# A minibinder against the helical face of UPF0102 protein C0186_00275

The surface covered on the target, UPF0102 protein C0186_00275, centered on a helix that mixed exposed hydrophobic side chains with lysines, flanked by loops. The starting binder, 88 residues long, laid two helices across this face, with an N-terminal loop alongside. All structures were computed, as was every judgment of whether a mutation helped, hurt or preserved binding; nothing was measured.

Target sequence: MGRIDLGKDGEKLAVDYLLSRGYKILEKNFRTPIGEIDIIAKHGEYIVIVEVKRRMSENFGNPEIAVNYRKQEKLKKLALFYLSKLGKEYPVRFDVIAIKDKQIEHIENAFY

Starting binder: KKKKKKKKKGFFFSGDSLREQFDLLADILIELGEEIIKLAKEIKKEDDDDDDGDDDEKRKKLIEELFDWLEDFIDIFEAALIALARRQ

Computed backbone of the complex, before any changes:
């Protein structure tokens, strides 16, 4: 029961990290009929789409942190879905936050 | 609009392939359309005459979702039209 929400704890850590770095959180767990985005944030002029990943200790900076092509395509579609509701153009960035225990690695512009 | 050279990237539509943007938008419309059809079918099944309060509330929620998803579909279609207009 309580041990089931590891993804929720990771997302909270990611949100707290982003806030500490001057990001504004626009959405958490943005759900659509065609998928979900973990965090949508704003930093400077950018809308930042954030994928939060949990990993083992040796995975920082390796291919397992990379977002596979299928997920990249999904996130791009979801970003367009979100943008279609805004009525204004924004530059968009795709980031990954990889978390292991308390250690956070923030990869800006993980893909495009 | 004459914005100077932006060093930024990750912009979905700012000068990237218009064909790639269309492919993504078309995929969104297809996927959302399939979900809309599934939802409409579920609403039709919930319209049996063995009616109690739970069935009415469930059907109302499904209908509200259907309208929300149709609005989403229209928003994405409008985004596609705007993207086309800017192609010139």

Each candidate was made from the running best and compared with it, beginning with the starting binder.

## The target's helix and its flanking loops

The first candidate was L24F+E31A+D75L. Binder Leu24 had rested on target Lys76, Lys77 and Leu80, Glu31 had touched target Ile34 and paired with Lys77, and Asp75 had paired with target Lys85. In silico, the mutations lowered affinity sharply. No reliable bound structure emerged. Crowding at position 24 or loss of the Glu31 salt bridge may have contributed.

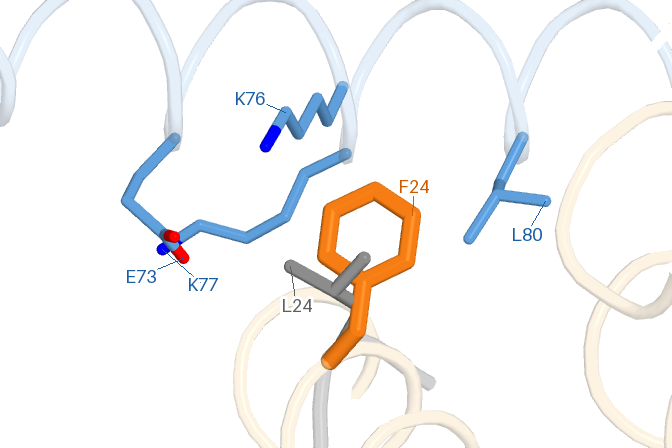
L24F overlaid on the earlier pose near target Lys76, Lys77 and Leu80, with the old side chain gray, the new one orange and target residues blue. Here and below, any dashes link polar atoms that lie close in one sampled model; the text follows the consensus of the predictions, so the two can differ.

In F11W+W69I+I76L, the replaced binder residues had lain against target Glu89, Pro33 and Phe81, respectively. Predicted binding was far weaker than that of the running best, and the binder's placement was uncertain. Isoleucine may have been a poor substitute for tryptophan, whose flat ring suits stacking on proline.

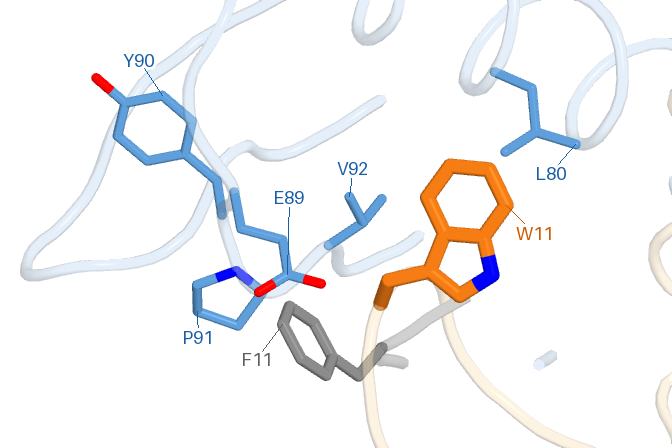
F11W overlaid on the earlier pose near target Glu89, Tyr90, Pro91 and Val92.

K9M+G10D+R86N replaced binder Lys9, which had no stable partner, Gly10, which grazed target Val92 and Tyr112, and Arg86, which paired with target Glu89. Computed affinity was greatly reduced, with no dependable pose. Removing positive charges while adding an acid plausibly suited the neighborhood of Glu89 poorly.

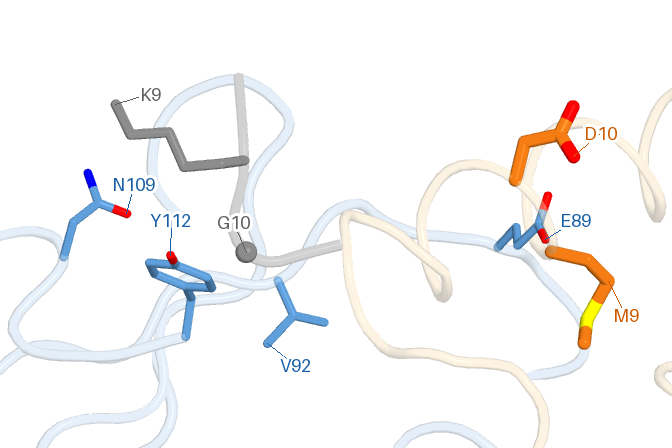
K9M+G10D overlaid on the earlier pose near target Glu89, Val92 and Tyr112.

K8Q+F13G+L25V changed binder Lys8, free of lasting contacts, Phe13, which brushed target Glu89, and Leu25, which sat on target Leu80. The predicted verdict on binding was much worse. The complex could not be modelled with confidence, perhaps because glycine and valine offered less hydrophobic surface to bury.

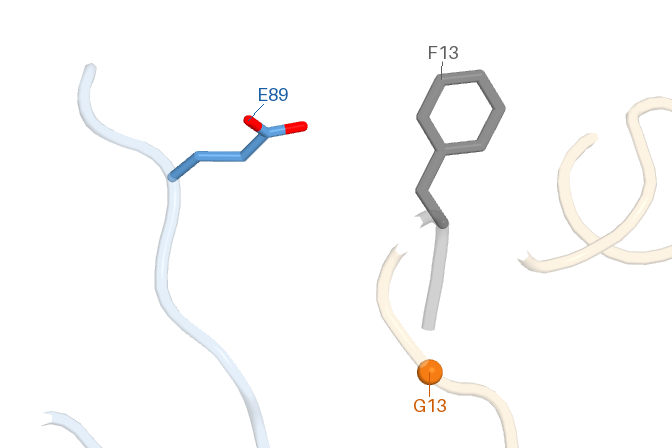
F13G overlaid on the earlier pose beside target Glu89.

F11M+L32E+A79V altered binder residues that had touched target Glu89, Pro33 and Ser84, respectively. Against the running best, this candidate lost heavily on predicted affinity and found no clear docking position. One possible cost was placing a charged glutamate against the nonpolar proline ring.

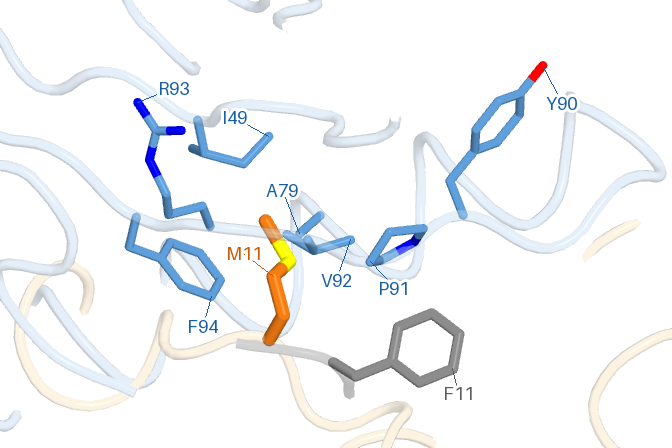
F11M overlaid on the earlier pose near target Tyr90, Pro91, Val92 and Phe94.

E35Y+W69Q+R86W replaced binder Glu35 and Trp69, both against target Pro33, and Arg86, the partner of target Glu89. It was modelled as by far the weaker binder, with no trustworthy pose. Disturbing the cover over the proline while removing a salt bridge may explain this.

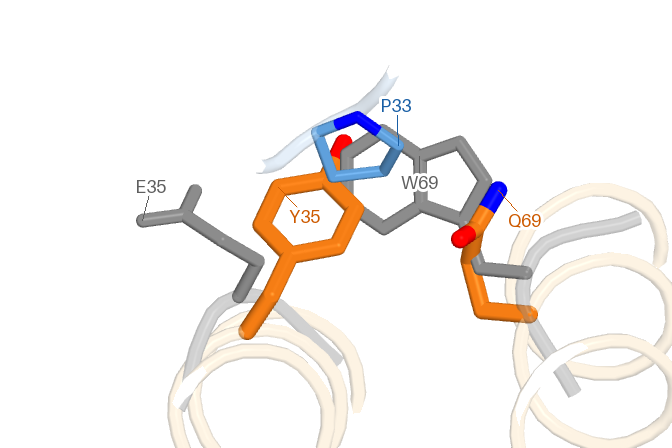
E35Y+W69Q beside target Pro33.

## The binder's loop and first helix

In F12Y+D16H+D27E, binder Phe12 had skimmed target Leu80 and Leu83, Asp16 had lacked a steady partner, and Asp27 had leaned on target Lys77. In silico, the mutations raised affinity, and all three were carried forward. Tyr12 lightly touched target Tyr90, Pro91 and Val92, and His16 settled against target Lys76. Glu27 formed a salt bridge with target Lys77, though it also approached the like-charged Glu73. Glutamate's longer reach and the new histidine contact probably helped, but their shares could not be separated.

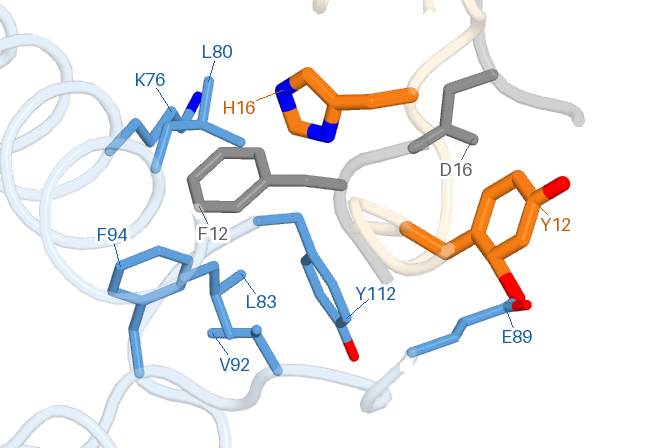
F12Y+D16H with target Lys76, Leu80, Leu83 and Val92.

K9N+I28V+L32Y changed the binder's unengaged Lys9, along with Ile28, which lay on target Ile34 and Lys77, and Leu32, which met target Pro33. Its computed binding was far weaker than that of the running best. No credible pose was available to show why, though tyrosine may have fitted poorly in the leucine's place.

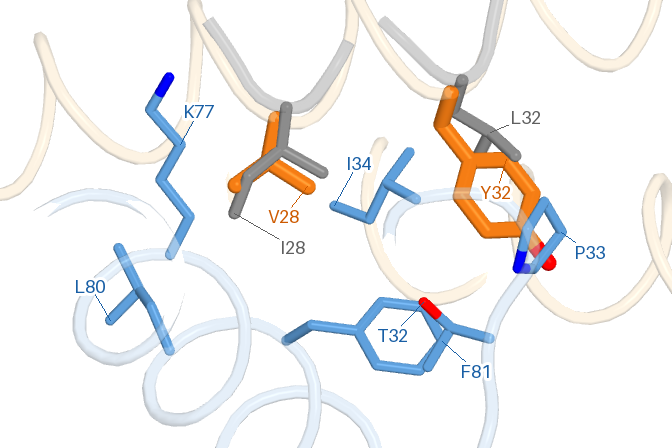
I28V+L32Y with target Pro33, Ile34, Lys77 and Phe81.

Next came F11H+L25Y+E31K. Binder Phe11 by then rested on target Leu80, Leu83 and Ser84, Leu25 shared Leu80, and Glu31 touched target Ile34 while pairing with Lys74 and Lys77. Expected affinity was steeply reduced, and the binding arrangement was unresolved. A lysine at position 31 would likely have been repelled by the lysines that glutamate had attracted.

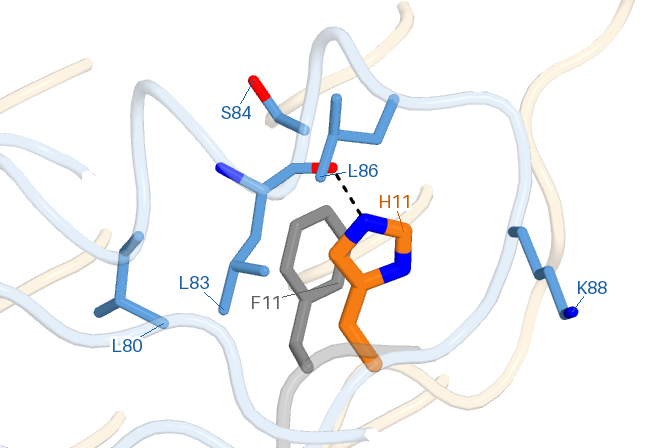
F11H with target Leu80, Leu83 and Ser84.

## Around target Leu80, Phe81 and Ser84

F11P+D54P+D75N replaced binder Phe11, still on target Leu80, Leu83 and Ser84, Asp54, a loop residue without a partner, and Asp75, paired with target Lys85. The candidate won on predicted affinity and became the running best. Pro11 only grazed target Tyr46 and Val92, Pro54 made no stable contact, and Asn75 traded the salt bridge for contact with target Ser84. These contacts did not readily explain the gain; the prolines may have favored useful loop shapes.

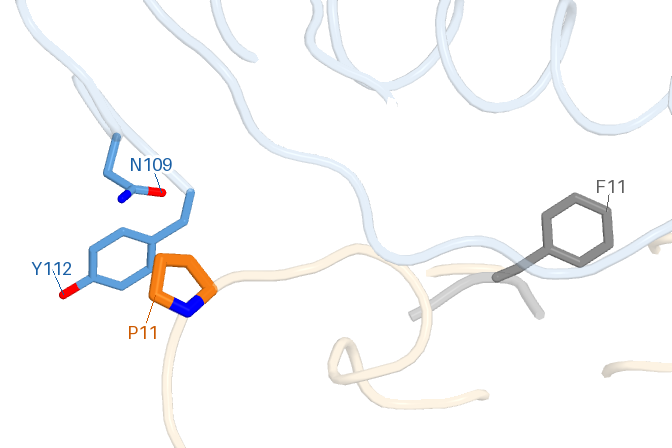
F11P near target Asn109 and Tyr112, with the old binder overlaid on the new pose.

In P11E+F13I+N75E, binder Pro11 had brushed target Tyr46 and Val92, Phe13 had come to lie on target Leu80 and Leu83, and Asn75 had met target Ser84. By the computed verdict, binding worsened greatly. Glu11 held no steady contact, Ile13 touched target Leu80 and Phe94, and Glu75 restored the salt bridge to target Lys85. Binder Ser14 gained a backbone hydrogen bond to target Val92 and Glu27 leaned on target Lys77, while Ile28 lost target Phe81. Losing the proline's rigidity or the aromatic ring may have outweighed the added polar bonds.

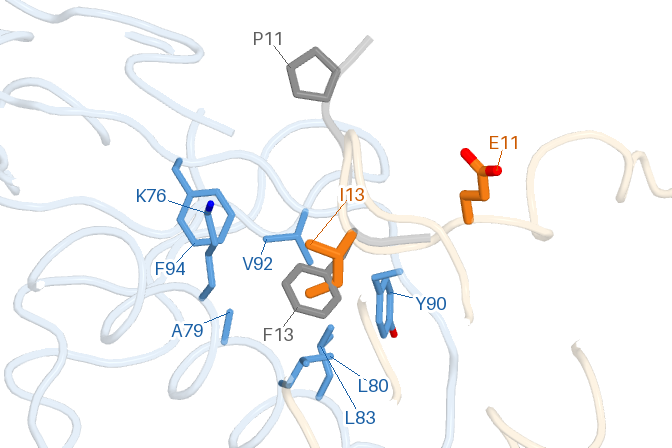
P11E+F13I with target Leu80, Leu83, Val92 and Phe94.

Q21V+I28V+A79L changed binder Gln21, which skimmed target Leu80, Ile28, which lay on target Ile34, Lys77 and Phe81, and Ala79, by then without a stable contact. It was predicted to be the stronger binder, and all three mutations were kept. Val21 sat against target Leu80, Val28 retained Ile34 and Lys77, and Leu79 reached target Ser84. Binder Phe13 also gained target Ala79, His16 hydrogen-bonded to target Lys76, and Glu27 lay along target Lys77. Better hydrophobic coverage of the helix was a likely reason. I28V had also appeared in a losing candidate, a reminder that a group's result need not apply to each member.

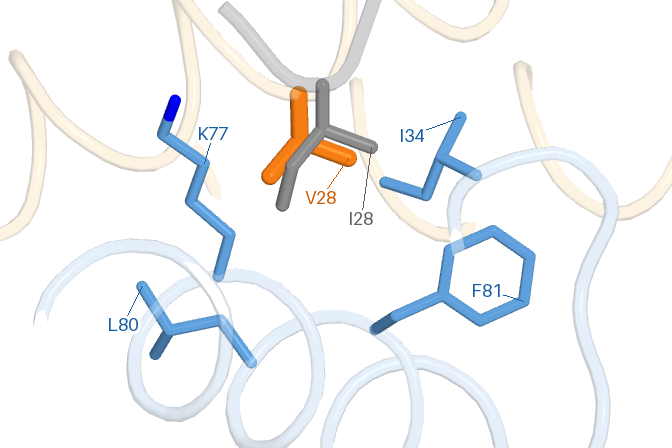
I28V with target Ile34, Lys77, Leu80 and Phe81.

In E31W+L32I+N75P, binder Glu31 had touched target Ile34 and paired with Lys77, while Leu32 and Asn75 had met target Pro33 and Ser84, respectively. In silico, affinity dropped sharply, and no reliable complex formed. The lost charge pair was one suspect, as was proline, which tends to disrupt helices.

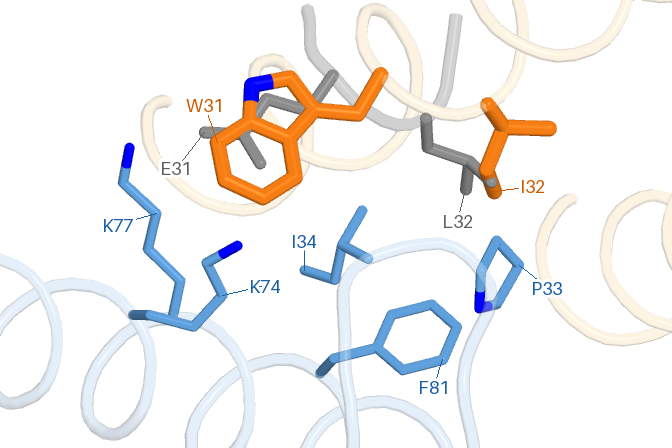
E31W+L32I with target Pro33, Ile34, Lys74 and Lys77.

F13Y+S14H+E31A replaced binder Phe13, nestled among target Lys76, Ala79, Leu80, Val92 and Phe94, Ser14, on target Tyr112, and Glu31, on target Ile34 and Lys77. Modelled binding was far weaker than that of the running best. Tyr13 lost Ala79 and Val92, His14 merely brushed target Tyr46, and Ala31 kept Ile34 without the salt bridge, although binder Tyr12 gained target Pro91. A poorer loop fit and the missing charge pair could both have mattered.

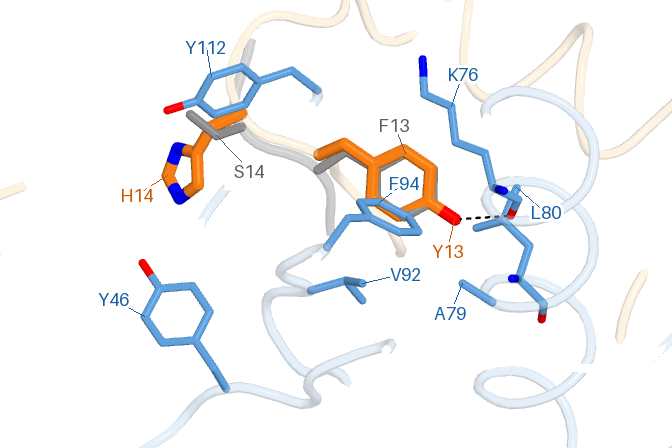
F13Y+S14H with target Tyr46, Leu80, Phe94 and Tyr112.

## The binder's surface outside the contact area

D50G+D56G+I82K changed binder residues that had no lasting contact with the target. Predicted affinity was essentially unchanged, so the running best stayed. The new residues were equally unengaged, which probably explained the tie, although binder Leu32 picked up target Phe81.

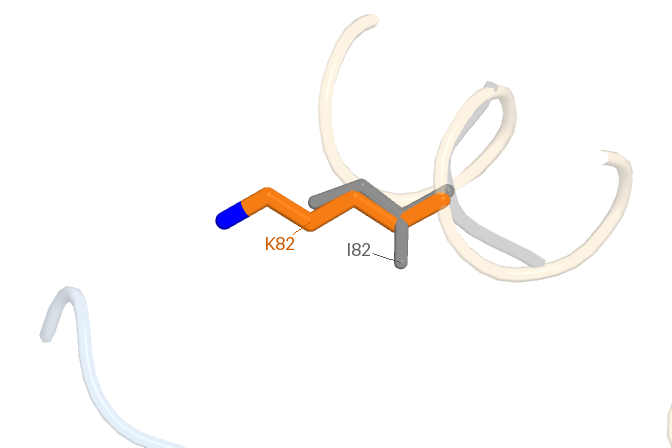
I82K, with no target residue near enough to draw.

K6A+K44E+D48E likewise involved binder positions without target partners, in the N-terminal loop and first helix. The computed verdict was roughly steady binding, and the mutations were not kept. None of the new side chains engaged the target, and binder Leu32 again gained target Phe81. These charge changes seemed to matter little outside the interface.

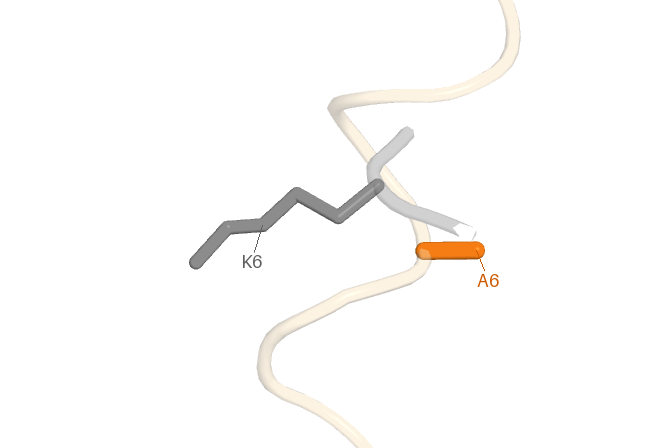
K6A, with no target residue close enough to show.

## Around target Val92 and Pro33

Y12I+F13Y+S14L altered a stretch of the binder's loop. Tyr12 had lain on target Leu80, Leu83 and Glu89, bonded backbone to backbone with Val92; Phe13 had sat between the target's helix and its Val92 and Phe94; and Ser14 had met target Tyr112. Against the running best, the candidate lost on predicted affinity. Ile12 kept only Glu89, Tyr13 hydrogen-bonded to the backbone of target Lys76 but lost Ala79 and Val92, and Leu14 just grazed Val92 and Tyr112. Binder Leu32 gained target Phe81, and Glu27 no longer sat near target Glu73. The loosened loop apparently outweighed those benefits.

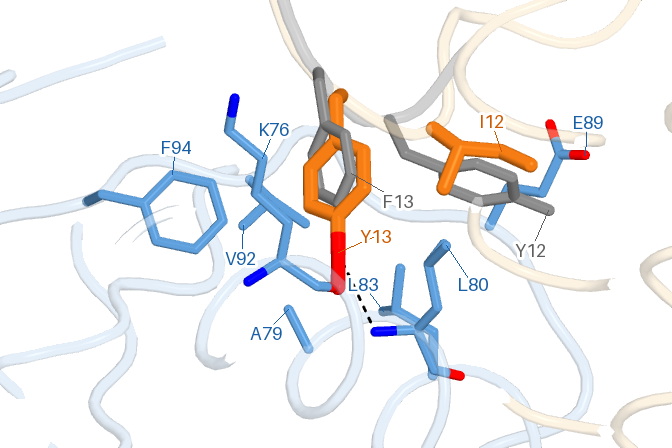
Y12I+F13Y with target Lys76, Leu80, Leu83, Glu89 and Val92.

Y12S+E35D+I76V shortened binder Tyr12, which covered target Leu80, Leu83 and Glu89, Glu35, on target Pro33, and Ile76, on target Phe81. It was computed to be much the weaker binder and had no convincing pose. The smaller side chains may have failed to reach their partners.

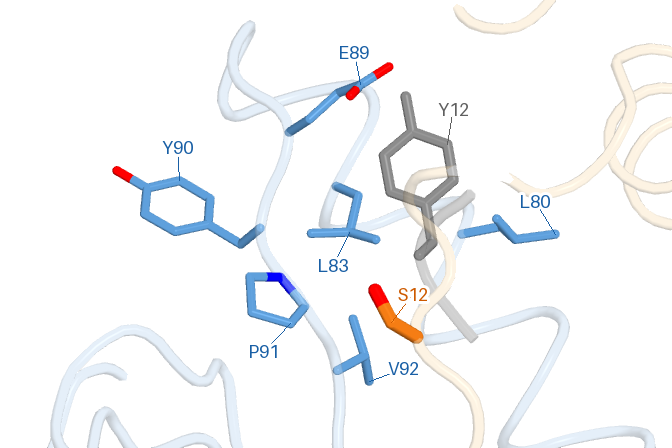
Y12S with target Leu80, Leu83, Glu89 and Val92.

In F13V+E27N+E35R, binder Phe13 had occupied its site among target Lys76, Ala79, Leu80, Val92 and Phe94, Glu27 had paired with target Lys77, and Glu35 had touched target Pro33. In silico, the mutations lowered affinity greatly, leaving the binder's position uncertain. Valine probably underfilled the site, and a more positive first helix may have suited the lysine-rich face poorly.

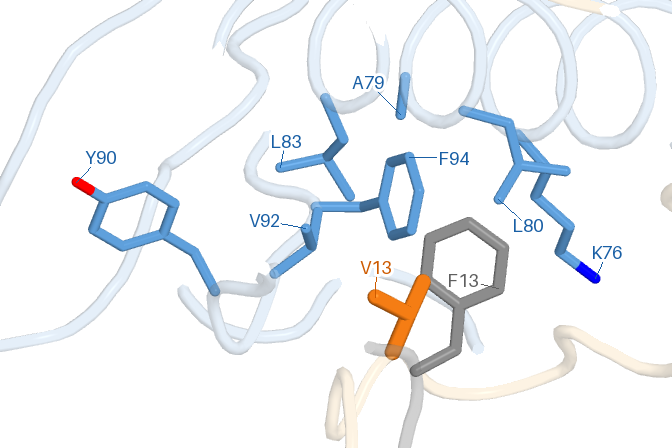
F13V with target Lys76, Ala79, Leu80, Val92 and Phe94.

## The whole interface

The overall best design combined F12Y+D16H+D27E, F11P+D54P+D75N and Q21V+I28V+A79L. It was predicted to bind far better than the start, and its interface was modelled with confidence.

Final binder: KKKKKKKKKGPYFSGHSLREVFDLLAEVLIELGEEIIKLAKEIKKEDDDDDDGPDDEKRKKLIEELFDWLEDFINIFELALIALARRQ

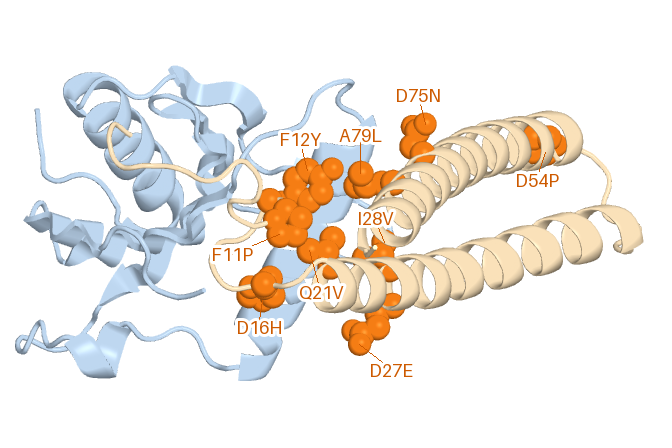
The whole final complex, with the target pale blue, the binder pale orange and side chains that differ from the start as orange spheres.

Because mutations always came in groups, preferences at single positions remained inferences. In the binder's loop, the predictions favored proline at 11 followed by two aromatics: Tyr12 over target Leu80 and Leu83, its backbone bonded to Val92, and Phe13 in the largely hydrophobic site between helix and strand. A small Ser14 against target Tyr112 and a hydrogen-bonding His16 at target Lys76 completed that stretch.

On the binder's helices, the predictions favored aliphatic residues at 21, 24, 25 and 28 over target Leu80, Ile34 and the lysine stems, with glutamates at 27 and 31 for target Lys77. Binder Leu32, Glu35 and Trp69 covered target Pro33, Ile76 met target Phe81, and Asn75 and Leu79 met target Ser84. Binder Asp72 and Arg86 supplied salt bridges to target Lys85 and Glu89, while an acid at 75 was dispensable.

The predictions weighed against candidates that replaced binder Phe13, even with tyrosine, removed the ring at 12 or the acid at 31, reshaped the residues around target Pro33, or put proline into the second helix.